# Antibody substitutions against a Burkholderiaceae helix-turn-helix transcriptional regulator

Target sequence: MPEIANTAKSGTPDVDPIFLAHEVCQMLKIGKTTLYKLGKSKELQSFRVTARIRAWRLSAIQAYLASKEAQ

Starting antibody Fv, numbered sequentially along each chain: VH: QVQLKESGPGLVAPSQSLSITCTVSGFSLAGYRVHWVRQPPGKGLEWLGVIDMFDDPAYNSALMSRVSISKDNSKSQVFLKMKSLQTDDTAMYYCAREYYDDSRFIFAYDYWGQGTSVTVSS VL: QAVVTQESALTTSPGETVTLTCRSSTGAVTTRNYANWVQEKPDHLFTGLIGGTTYRVPGVPARFSGSLIGDKAALTITGAQTEDEAIYFCALETSSGLVFGGGTKLTVL

In silico complex, binder last:
């Protein structure tokens, strides 16, 4: 079961936590190869925290899931 | 067997541009990061930048206006381009593979190319 | 901005234990700096040894180990061998990006 990263934020506006690659894979139940493809296609947006660390905001993950649910 | 091999021009005139190609074998370029690093004569290593599994480069901020990194996964090639070269850009230029596993916090430069010498001289 | 500092040179003998250190001008080195250790042998033969502070790259002899000692990253060679004579670089992830140290020349006599 993916962690709902926002329980501490249910009363906190504007908090949009970030996740690392392995966490996103666990949340979406995908492998790293699929994650890389989704990033390259811009279907799942990410950003660099540092030169070596890439992260995903919860809002980007939710937007991706919403786009799949609308199909 | 994992290998990386740099190929560049050798000699470049000041103010001109540099292009170096890193050709890799023994692994899928799509699954690994590749860094560019240089070593001026008699000096230590300087990081130039990286290109990741998303084909997205990041650069040394001191050099980012002059450096461009790209790749072609299907050709197993990574490209370094630098413009406006000066004599202090003379160095050995290396590409290096990074093994990355964020779940275990592993970030390791495991394999390096042999390097290619670039001399900037008039 | 970060400066990464290593011993310029160290001398050891076969069979002895030697420790090389790597410090950052911006503060204590922690696991979040993901310290890497790389060996350079003649002529320009670079080999990765350690990443993520402690991870030994496959194929690297077990006598090489990485750790944090105090506020520094450390590479320890337990039972040094003559073929370990080389230059050793550390690299640290910092807030300003990736920074290499100046390298330590290890002599094994």
């Amino acid at each position: 079961m993916p962690e709902i990263a926002n329980t501490a934020k249910s009363g906190t506006p504007d908090v949009d936590p970030i996740f690392l690659a392995h966490e996103v894979c666990q949340m979406l139940k995908i492998g790293k190869t699929t994650l890389y493809k989704l990033g390259k296609s811009k279907e799942l947006q990410s950003f660099r925290v540092t030169a070596r660390i890439r992260a995903w905001r919860l809002s980007a993950i939710q937007a991706y899931l919403a786009s799949k649910e609308a199909q | 067997q994992v290998q990386l091999k740099e190929s560049g021009p050798g000699l470049v005139a000041p103010s001109q541009s540099l292009s170096i190609t890193c050709t890799v074998s023994g692994f899928s370029l799509a699954g690994y990061r590749v860094h560019w690093v240089r070593q001026p004569p008699g000096k230590g290593l300087e990081w130039l930048g990286v290109i990741d599994m998303f084909d997205d480069p990041a650069y040394n901020s001191a050099l980012m206006s002059r450096v461009s990194i790209s790749k072609d996964n299907s050709k197993s090639q990574v490209f370094l381009k630098m413009k406006s070269l000066q004599t202090d850009d003379t160095a050995m230029y290396y590409c290096a593979r990074e093994y990355y596993d964020d779940s275990r916090f592993i970030f390791a430069y495991d394999y390096w190319g042999q390097g290619t010498s670039v001399t900037v001289s008039s | 901005q970060a400066v990464v500092t290593q011993e310029s040179a160290l001398t050891t003998s076969p069979g002895e234990t030697v420790t090389l250190t790597c410090r950052s001008s911006t503060g204590a080195v922690t696991t979040r700096n993901y310290a890497n250790w790389v060996q350079e042998k003649p002529d320009h033969l670079f080999t990765g040894l350690i990443g993520g502070t402690t991870y030994r790259v496959p194929g690297v002899p077990a006598r090489f180990s990485g750790s944090l000692i105090g506020d520094k990253a450390a590479l320890t060679i337990t039972g040094a061998q003559t073929e370990d004579e080389a230059i050793y670089f550390c690299a640290l992830e910092t807030s300003s990006g990736l920074v290499f140290g100046g390298g330590t020349k290890l002599t094994v006599l």

All structures and binding effects here are computed, not measured.

## Heavy D52→I, light L98→S

Problem. Heavy D52 forms salt bridges with target R48 and R54; light L98 grazes target R52. Is predicted binding up, down or flat after these substitutions?

Solution. Down, so the starting sequence remains the working design. Both new residues contact target R52, but the pose shifts. Losing two salt bridges probably outweighs those gains.

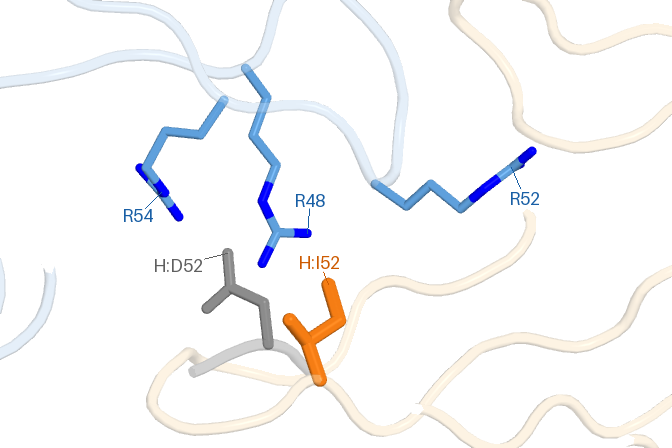
Heavy D52→I near target R48, R52 and R54, with the old side chain gray, the new orange and the target blue. Throughout, dashed lines are the polar contacts of just the one model drawn; the discussion ignores those that don't recur across predictions.

## Heavy R33→Q, heavy Y109→F

Problem. Heavy R33 lies against target R52 and hydrogen-bonds to its backbone; heavy Y109 skims the same arginine. On predicted binding, keep or toss?

Solution. Keep; it improves, and both substitutions carry forward. Neither new residue makes much contact, but heavy Y100 and light E93 gain hydrogen bonds to the target backbone. Removing a positive charge beside target R52 may relieve repulsion.

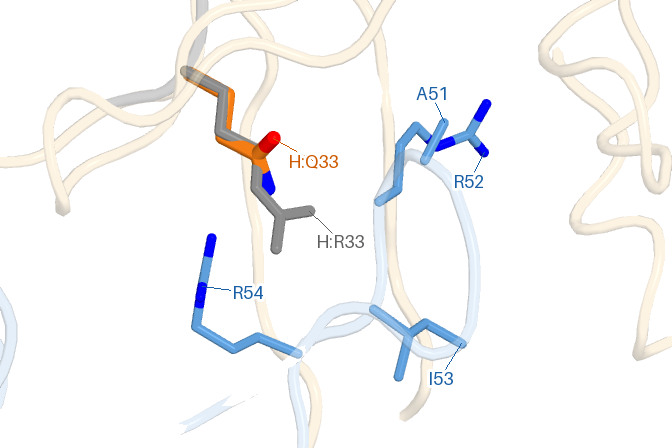
Heavy R33→Q near target A51 and R52.

## Heavy D102→G, light E93→D

Problem. Heavy D102 hydrogen-bonds to target A21 and H22; light E93 engages target A51 and R52. Would you expect this pair to hold the target more firmly than the working design does?

Solution. No, far less firmly, by prediction. Light D93 still pairs with target R52, but glycine gives up the hydrogen bonds to the target helix, plausibly removing an anchor.

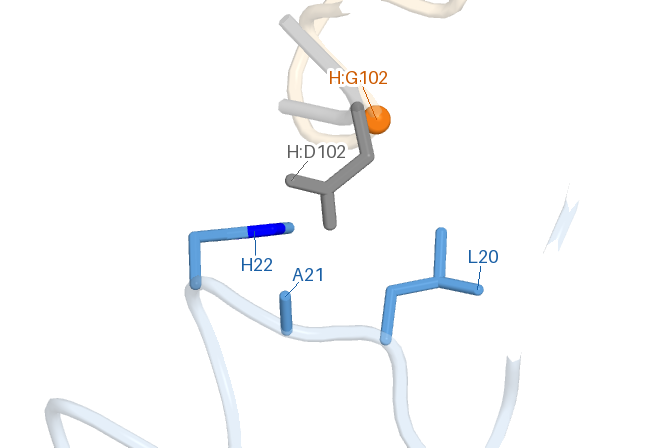
Heavy D102→G near target L20, A21 and H22.

## Heavy D56→N, light N36→S

Problem. Heavy D56 pairs with target R48 and R54; light N36 brushes target R52. Are these substitutions likely to make the binder stickier?

Solution. No, it is predicted to be much less sticky. Serine hydrogen-bonds to target R52, but neutral asparagine forfeits both salt bridges, probably the greater effect.

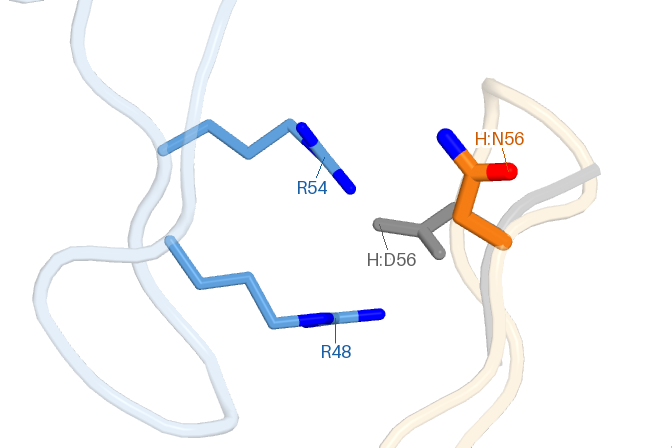
Heavy D56→N near target R48 and R54.

## Heavy A58→P, light L98→Y

Problem. Heavy A58 rests against target R48 and A51; light L98 just reaches target R52. Does computed binding rise, fall or hold?

Solution. It falls sharply. The substituted positions' contacts hardly change and do not explain why. Proline may strain heavy CDR2, where neighbors lose some packing.

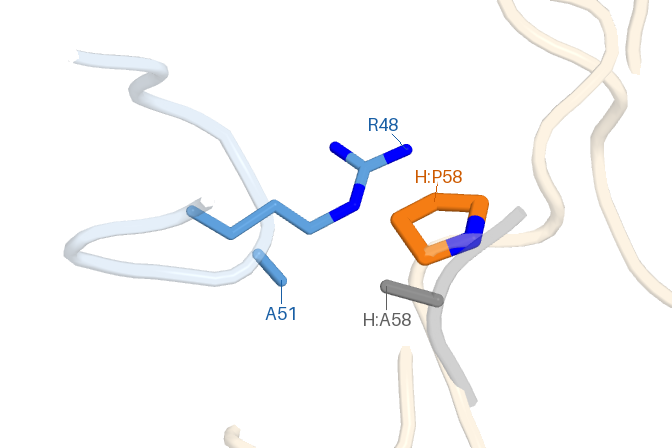
Heavy A58→P near target R48 and A51.

## Heavy A30→W, heavy D55→W

Problem. Heavy A30 grazes target Y36, and heavy D55 leans on target K40. Keep or toss the two tryptophans?

Solution. Toss; predicted binding worsens. Heavy W30 covers target Y36 and K37, while heavy W55 still meets target K40. Extra packing may not repay losing an acid beside these lysines.

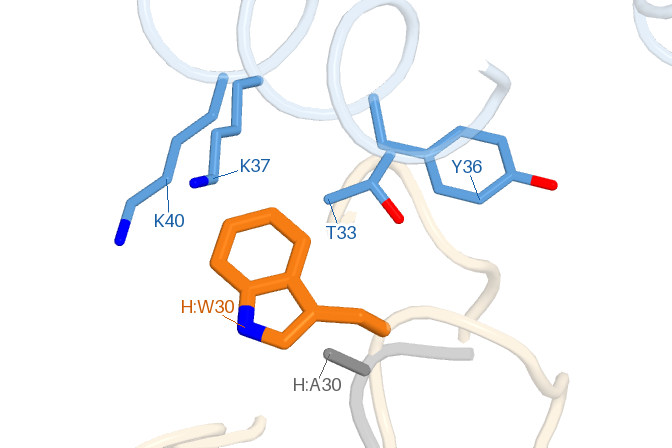
Heavy A30→W near target Y36 and K37.

## Heavy M53→Q, heavy D56→E, heavy E98→D

Problem. Heavy M53 touches target Y36, heavy D56 pairs with target R48 and R54, and heavy E98 with target R52. In your view, is the target held more firmly after this round?

Solution. Yes, more firmly in the prediction, and all three join the working design. Glutamine adds a hydrogen bond to target Y36. Heavy E56 keeps the salt bridge to target R54, and heavy D98 the one to target R52. Adding a polar contact while preserving charge may help, though no substitution is tested alone.

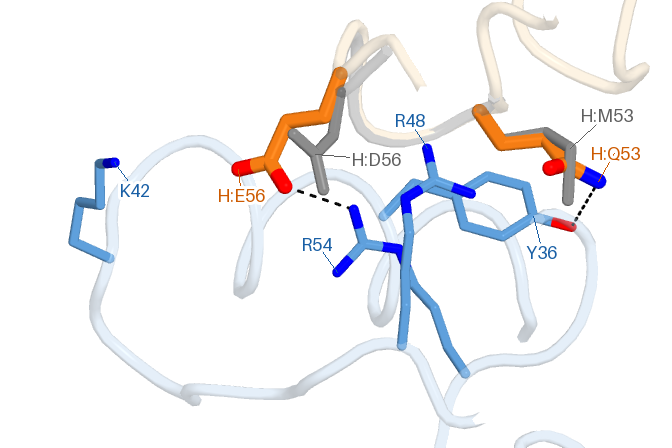
Heavy D56→E and M53→Q near target Y36, R48 and R54.

## Heavy Q33→F, heavy H35→E

Problem. In CDR1, heavy Q33 hydrogen-bonds to the backbone of target R52, and heavy H35 sits against that residue. Is a stickier binder likely?

Solution. Yes, it is predicted to be stickier, and both substitutions stay. Phenylalanine makes little contact, but glutamate adds a salt bridge to target R52, which now also meets heavy W47 and V50. A more acidic, snugger pocket probably suits this arginine.

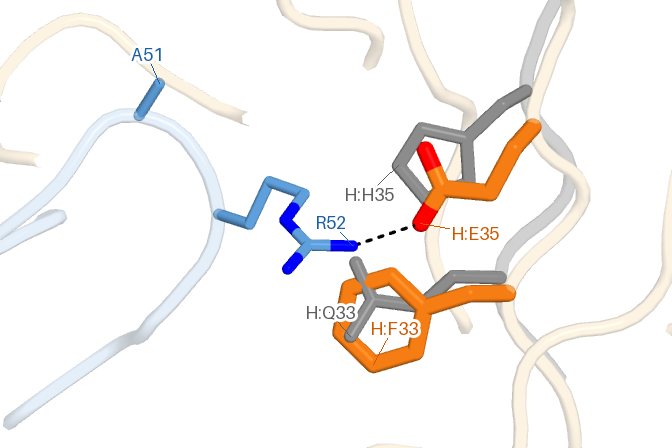
Heavy H35→E and Q33→F near target A51 and R52.

## Heavy Q53→W, light Y34→R

Problem. Heavy Q53 hydrogen-bonds to target Y36; light Y34 lies against target I53. Up, down or flat for modelled binding?

Solution. Far down. Tryptophan contacts target K32 and Y36 without the hydrogen bond, and its bulk may dislodge heavy F54, which loses contacts. Arginine still meets target I53 but brings positive charge to a basic surface.

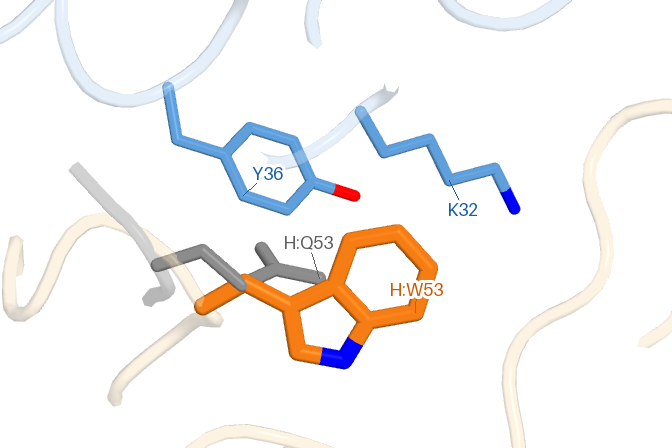
Heavy Q53→W near target K32 and Y36.

## Heavy A30→D, heavy D98→R, light L98→W

Problem. Heavy A30 skims target Y36. Heavy D98 pairs with target R52, which light L98 flanks. Keep or toss this trio?

Solution. Toss; computed binding worsens greatly. Heavy D30 gains a salt bridge to target K40, but target R52 loses its bridges to heavy positions 35 and 98. The incoming arginine likely repels it.

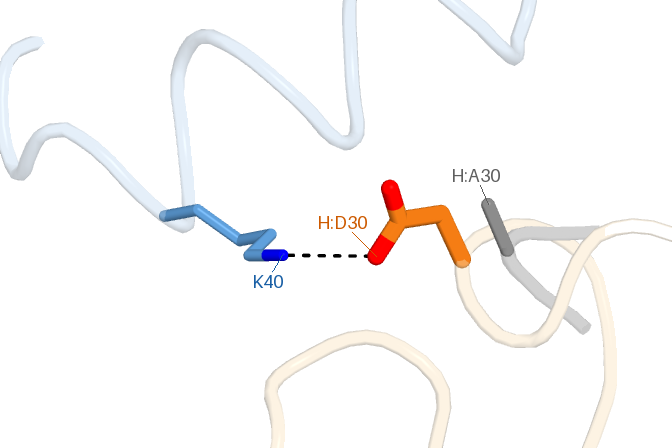
Heavy A30→D near target K40.

## Heavy F33→E, heavy E56→D, light S95→T

Problem. Heavy F33 brushes target R52, heavy E56's backbone hydrogen-bonds to target R48, and light S95 grazes target T50 and A51. Do you expect a firmer hold than the working design's?

Solution. No, the predicted hold is weaker. Heavy D56 regains salt bridges to target R48 and R54, while the other two make little or no contact. Nearby losses, including heavy V50's packing against target R52, may matter, but the cause is unclear.

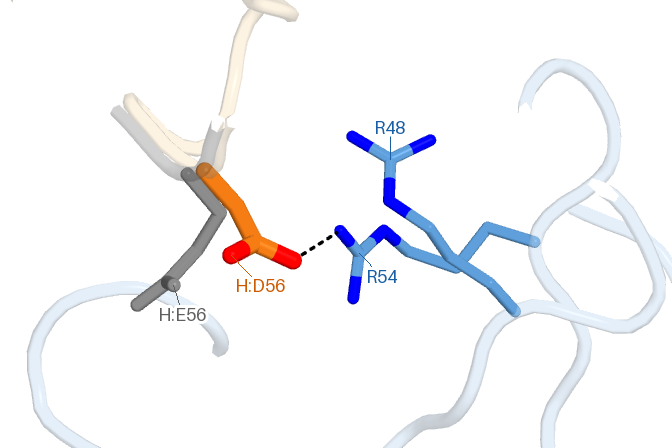
Heavy E56→D near target R48 and R54.

## Heavy D55→F, light E93→D

Problem. Heavy D55 pairs with target K40; light E93 spans target T50, R52 and I53. Is this round likely to add stickiness?

Solution. No, modelled stickiness drops. Phenylalanine touches target K40 without a salt bridge, and the shorter aspartate holds only target R52. Both lost charge and lost reach could contribute.

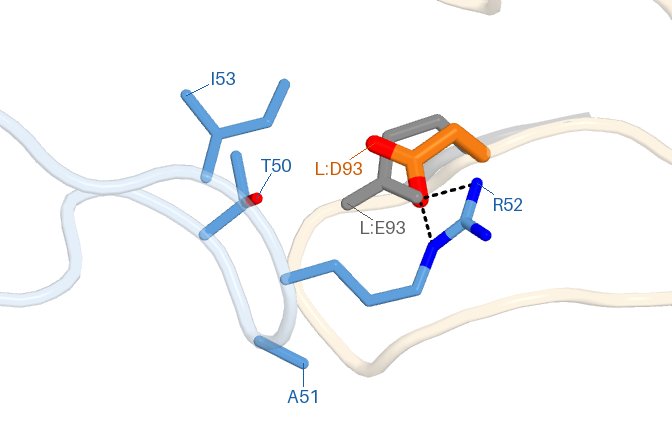
Light E93→D near target T50, R52 and I53.

## Heavy S103→F, light T31→V

Problem. Heavy S103 sits against target H22; light T31 has no lasting contact. Where does predicted binding go: up, down or nowhere?

Solution. Steeply down. Phenylalanine still meets target H22, and valine remains out of contact. Heavy F54 and D55 lose some packing, but the contacts do not readily explain so large a drop.

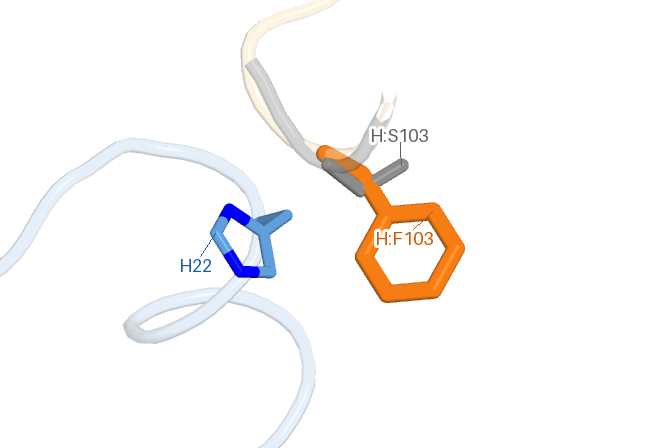
Heavy S103→F near target H22.

## Heavy A30→P, heavy D52→I

Problem. Heavy A30 just reaches target Y36; heavy D52 bridges target R48 and R54. Keep these substitutions or toss them?

Solution. Toss; predicted binding is far worse. Proline makes no stable contact, isoleucine loses both bridges, and heavy Q53 leaves target Y36. Heavy D55 picks up the two arginines, apparently an inadequate replacement.

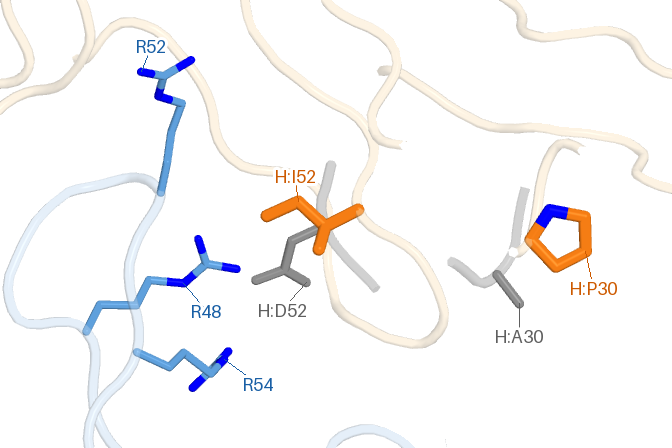
Heavy D52→I and A30→P with target R48, R52 and R54.

## Heavy A58→D, light E93→I

Problem. Heavy A58 skims target R48 and A51. Light E93 hydrogen-bonds to target T50 and pairs with target R52. Would you judge the target more firmly bound afterward?

Solution. No, less firmly, as computed. Aspartate finds no charged partner, and isoleucine merely rests against target R52. Losing glutamate's polar contacts is a likely cost.

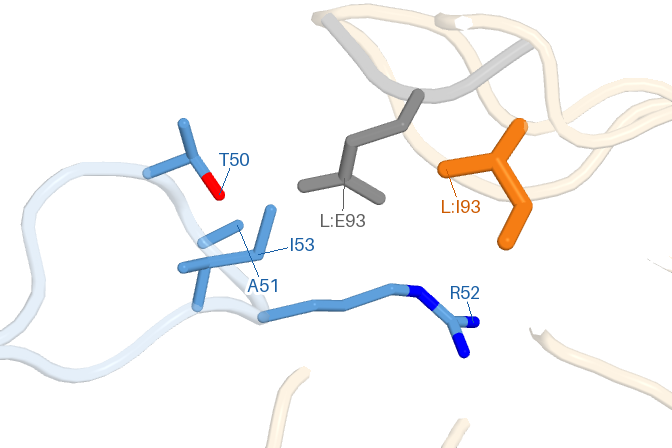
Light E93→I near target T50, R52 and I53.

## Heavy D52→H, heavy D101→S, light G97→S

Problem. Heavy D52 pairs with target R48 and R54; heavy D101 and light G97 graze target K32 and A51, respectively. Is the binder likely to get stickier?

Solution. No, it is expected to be far less sticky. Both heavy positions lose contact, while light S97 still brushes target A51. As in the rounds with isoleucine there, the result suggests heavy position 52 needs its charge.

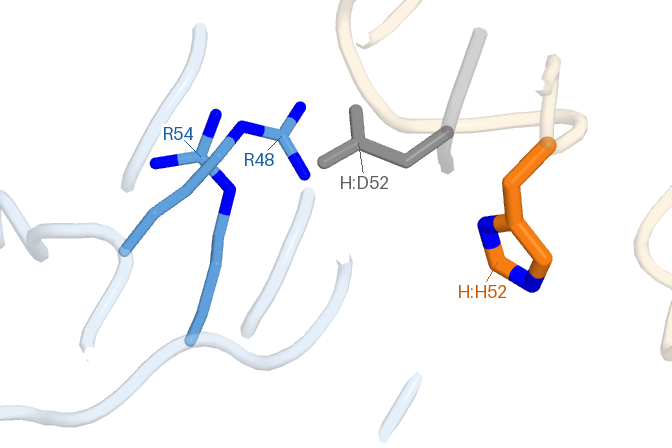
Heavy D52→H near target R48 and R54.

## Heavy F54→A, heavy P57→V

Problem. Heavy F54 nestles among target L35, Y36, G39, R54 and W56; heavy P57's backbone hydrogen-bonds to target R48. Is computed binding up, down or flat?

Solution. Far down. Valine preserves the backbone bond, but alanine reaches only target Y36, probably leaving a largely hydrophobic hollow unfilled.

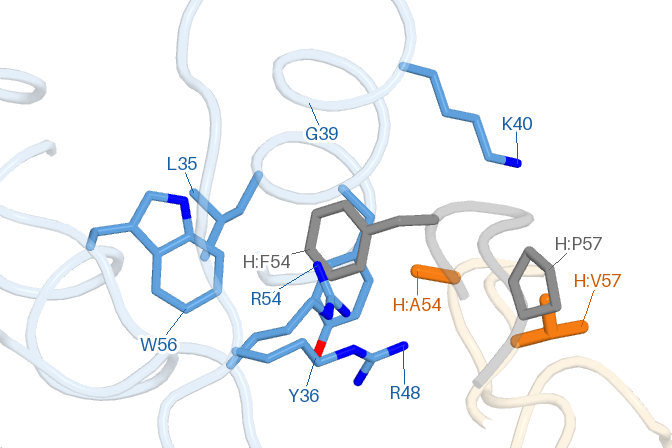
Heavy F54→A and P57→V near target L35, Y36, R48 and W56.

## Heavy P57→E, heavy F107→L

Problem. Heavy P57 holds target R48 through its backbone; heavy F107 covers target R52 and I53. For binding, keep or toss?

Solution. Toss; predicted binding suffers badly. Glutamate loses the backbone bond without gaining a salt bridge, and leucine misses target I53. A looser loop and reduced packing may both contribute.

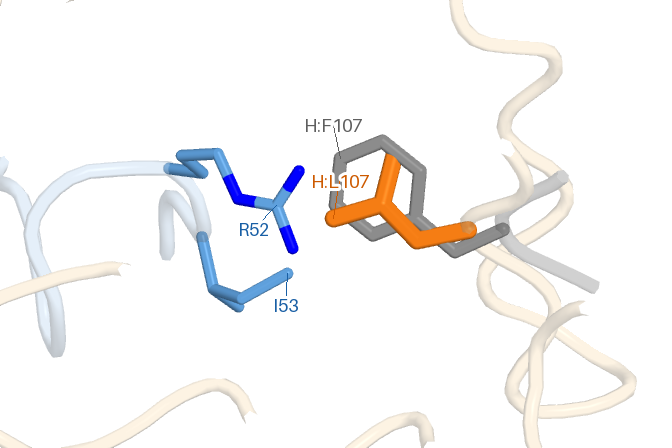
Heavy F107→L near target R52 and I53.

## The resulting design

The best design comes from round 8 and is predicted to bind far better than the start. It carries heavy R33→F, H35→E, M53→Q, D56→E, E98→D and Y109→F, with the light chain unchanged.

Final sequence: VH: QVQLKESGPGLVAPSQSLSITCTVSGFSLAGYFVEWVRQPPGKGLEWLGVIDQFDEPAYNSALMSRVSISKDNSKSQVFLKMKSLQTDDTAMYYCARDYYDDSRFIFAFDYWGQGTSVTVSS VL: QAVVTQESALTTSPGETVTLTCRSSTGAVTTRNYANWVQEKPDHLFTGLIGGTTYRVPGVPARFSGSLIGDKAALTITGAQTEDEAIYFCALETSSGLVFGGGTKLTVL

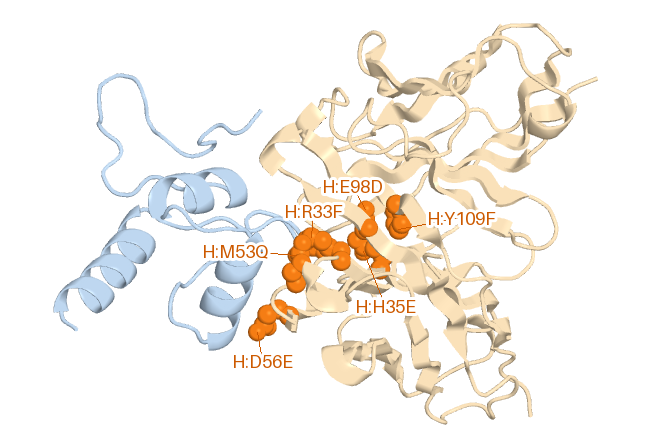
The final complex, with the target pale blue, the binder pale orange and altered side chains as orange spheres.

## What this target wants

Because substitutions come in groups, individual preferences are inferred. The predictions favor well-placed acids facing this basic surface: heavy E35, heavy D98 and light E93 around target R52; heavy D52 at target R48 and R54, with heavy E56 nearby; heavy D55 at target K40; and heavy D102 at target H22 and K32.

They also favor aromatic packing from heavy F54 near target Y36 and W56 and from heavy F107 on target I53, plus a hydrogen-bonding glutamine at heavy 53.

They disfavor positive charge near target R52, neutralizing those acids, shortening light E93 and shrinking those aromatics. Adding bulky rings at heavy 30, 53, 55 or 103, or adding or removing loop prolines, also accompanies weaker predicted binding.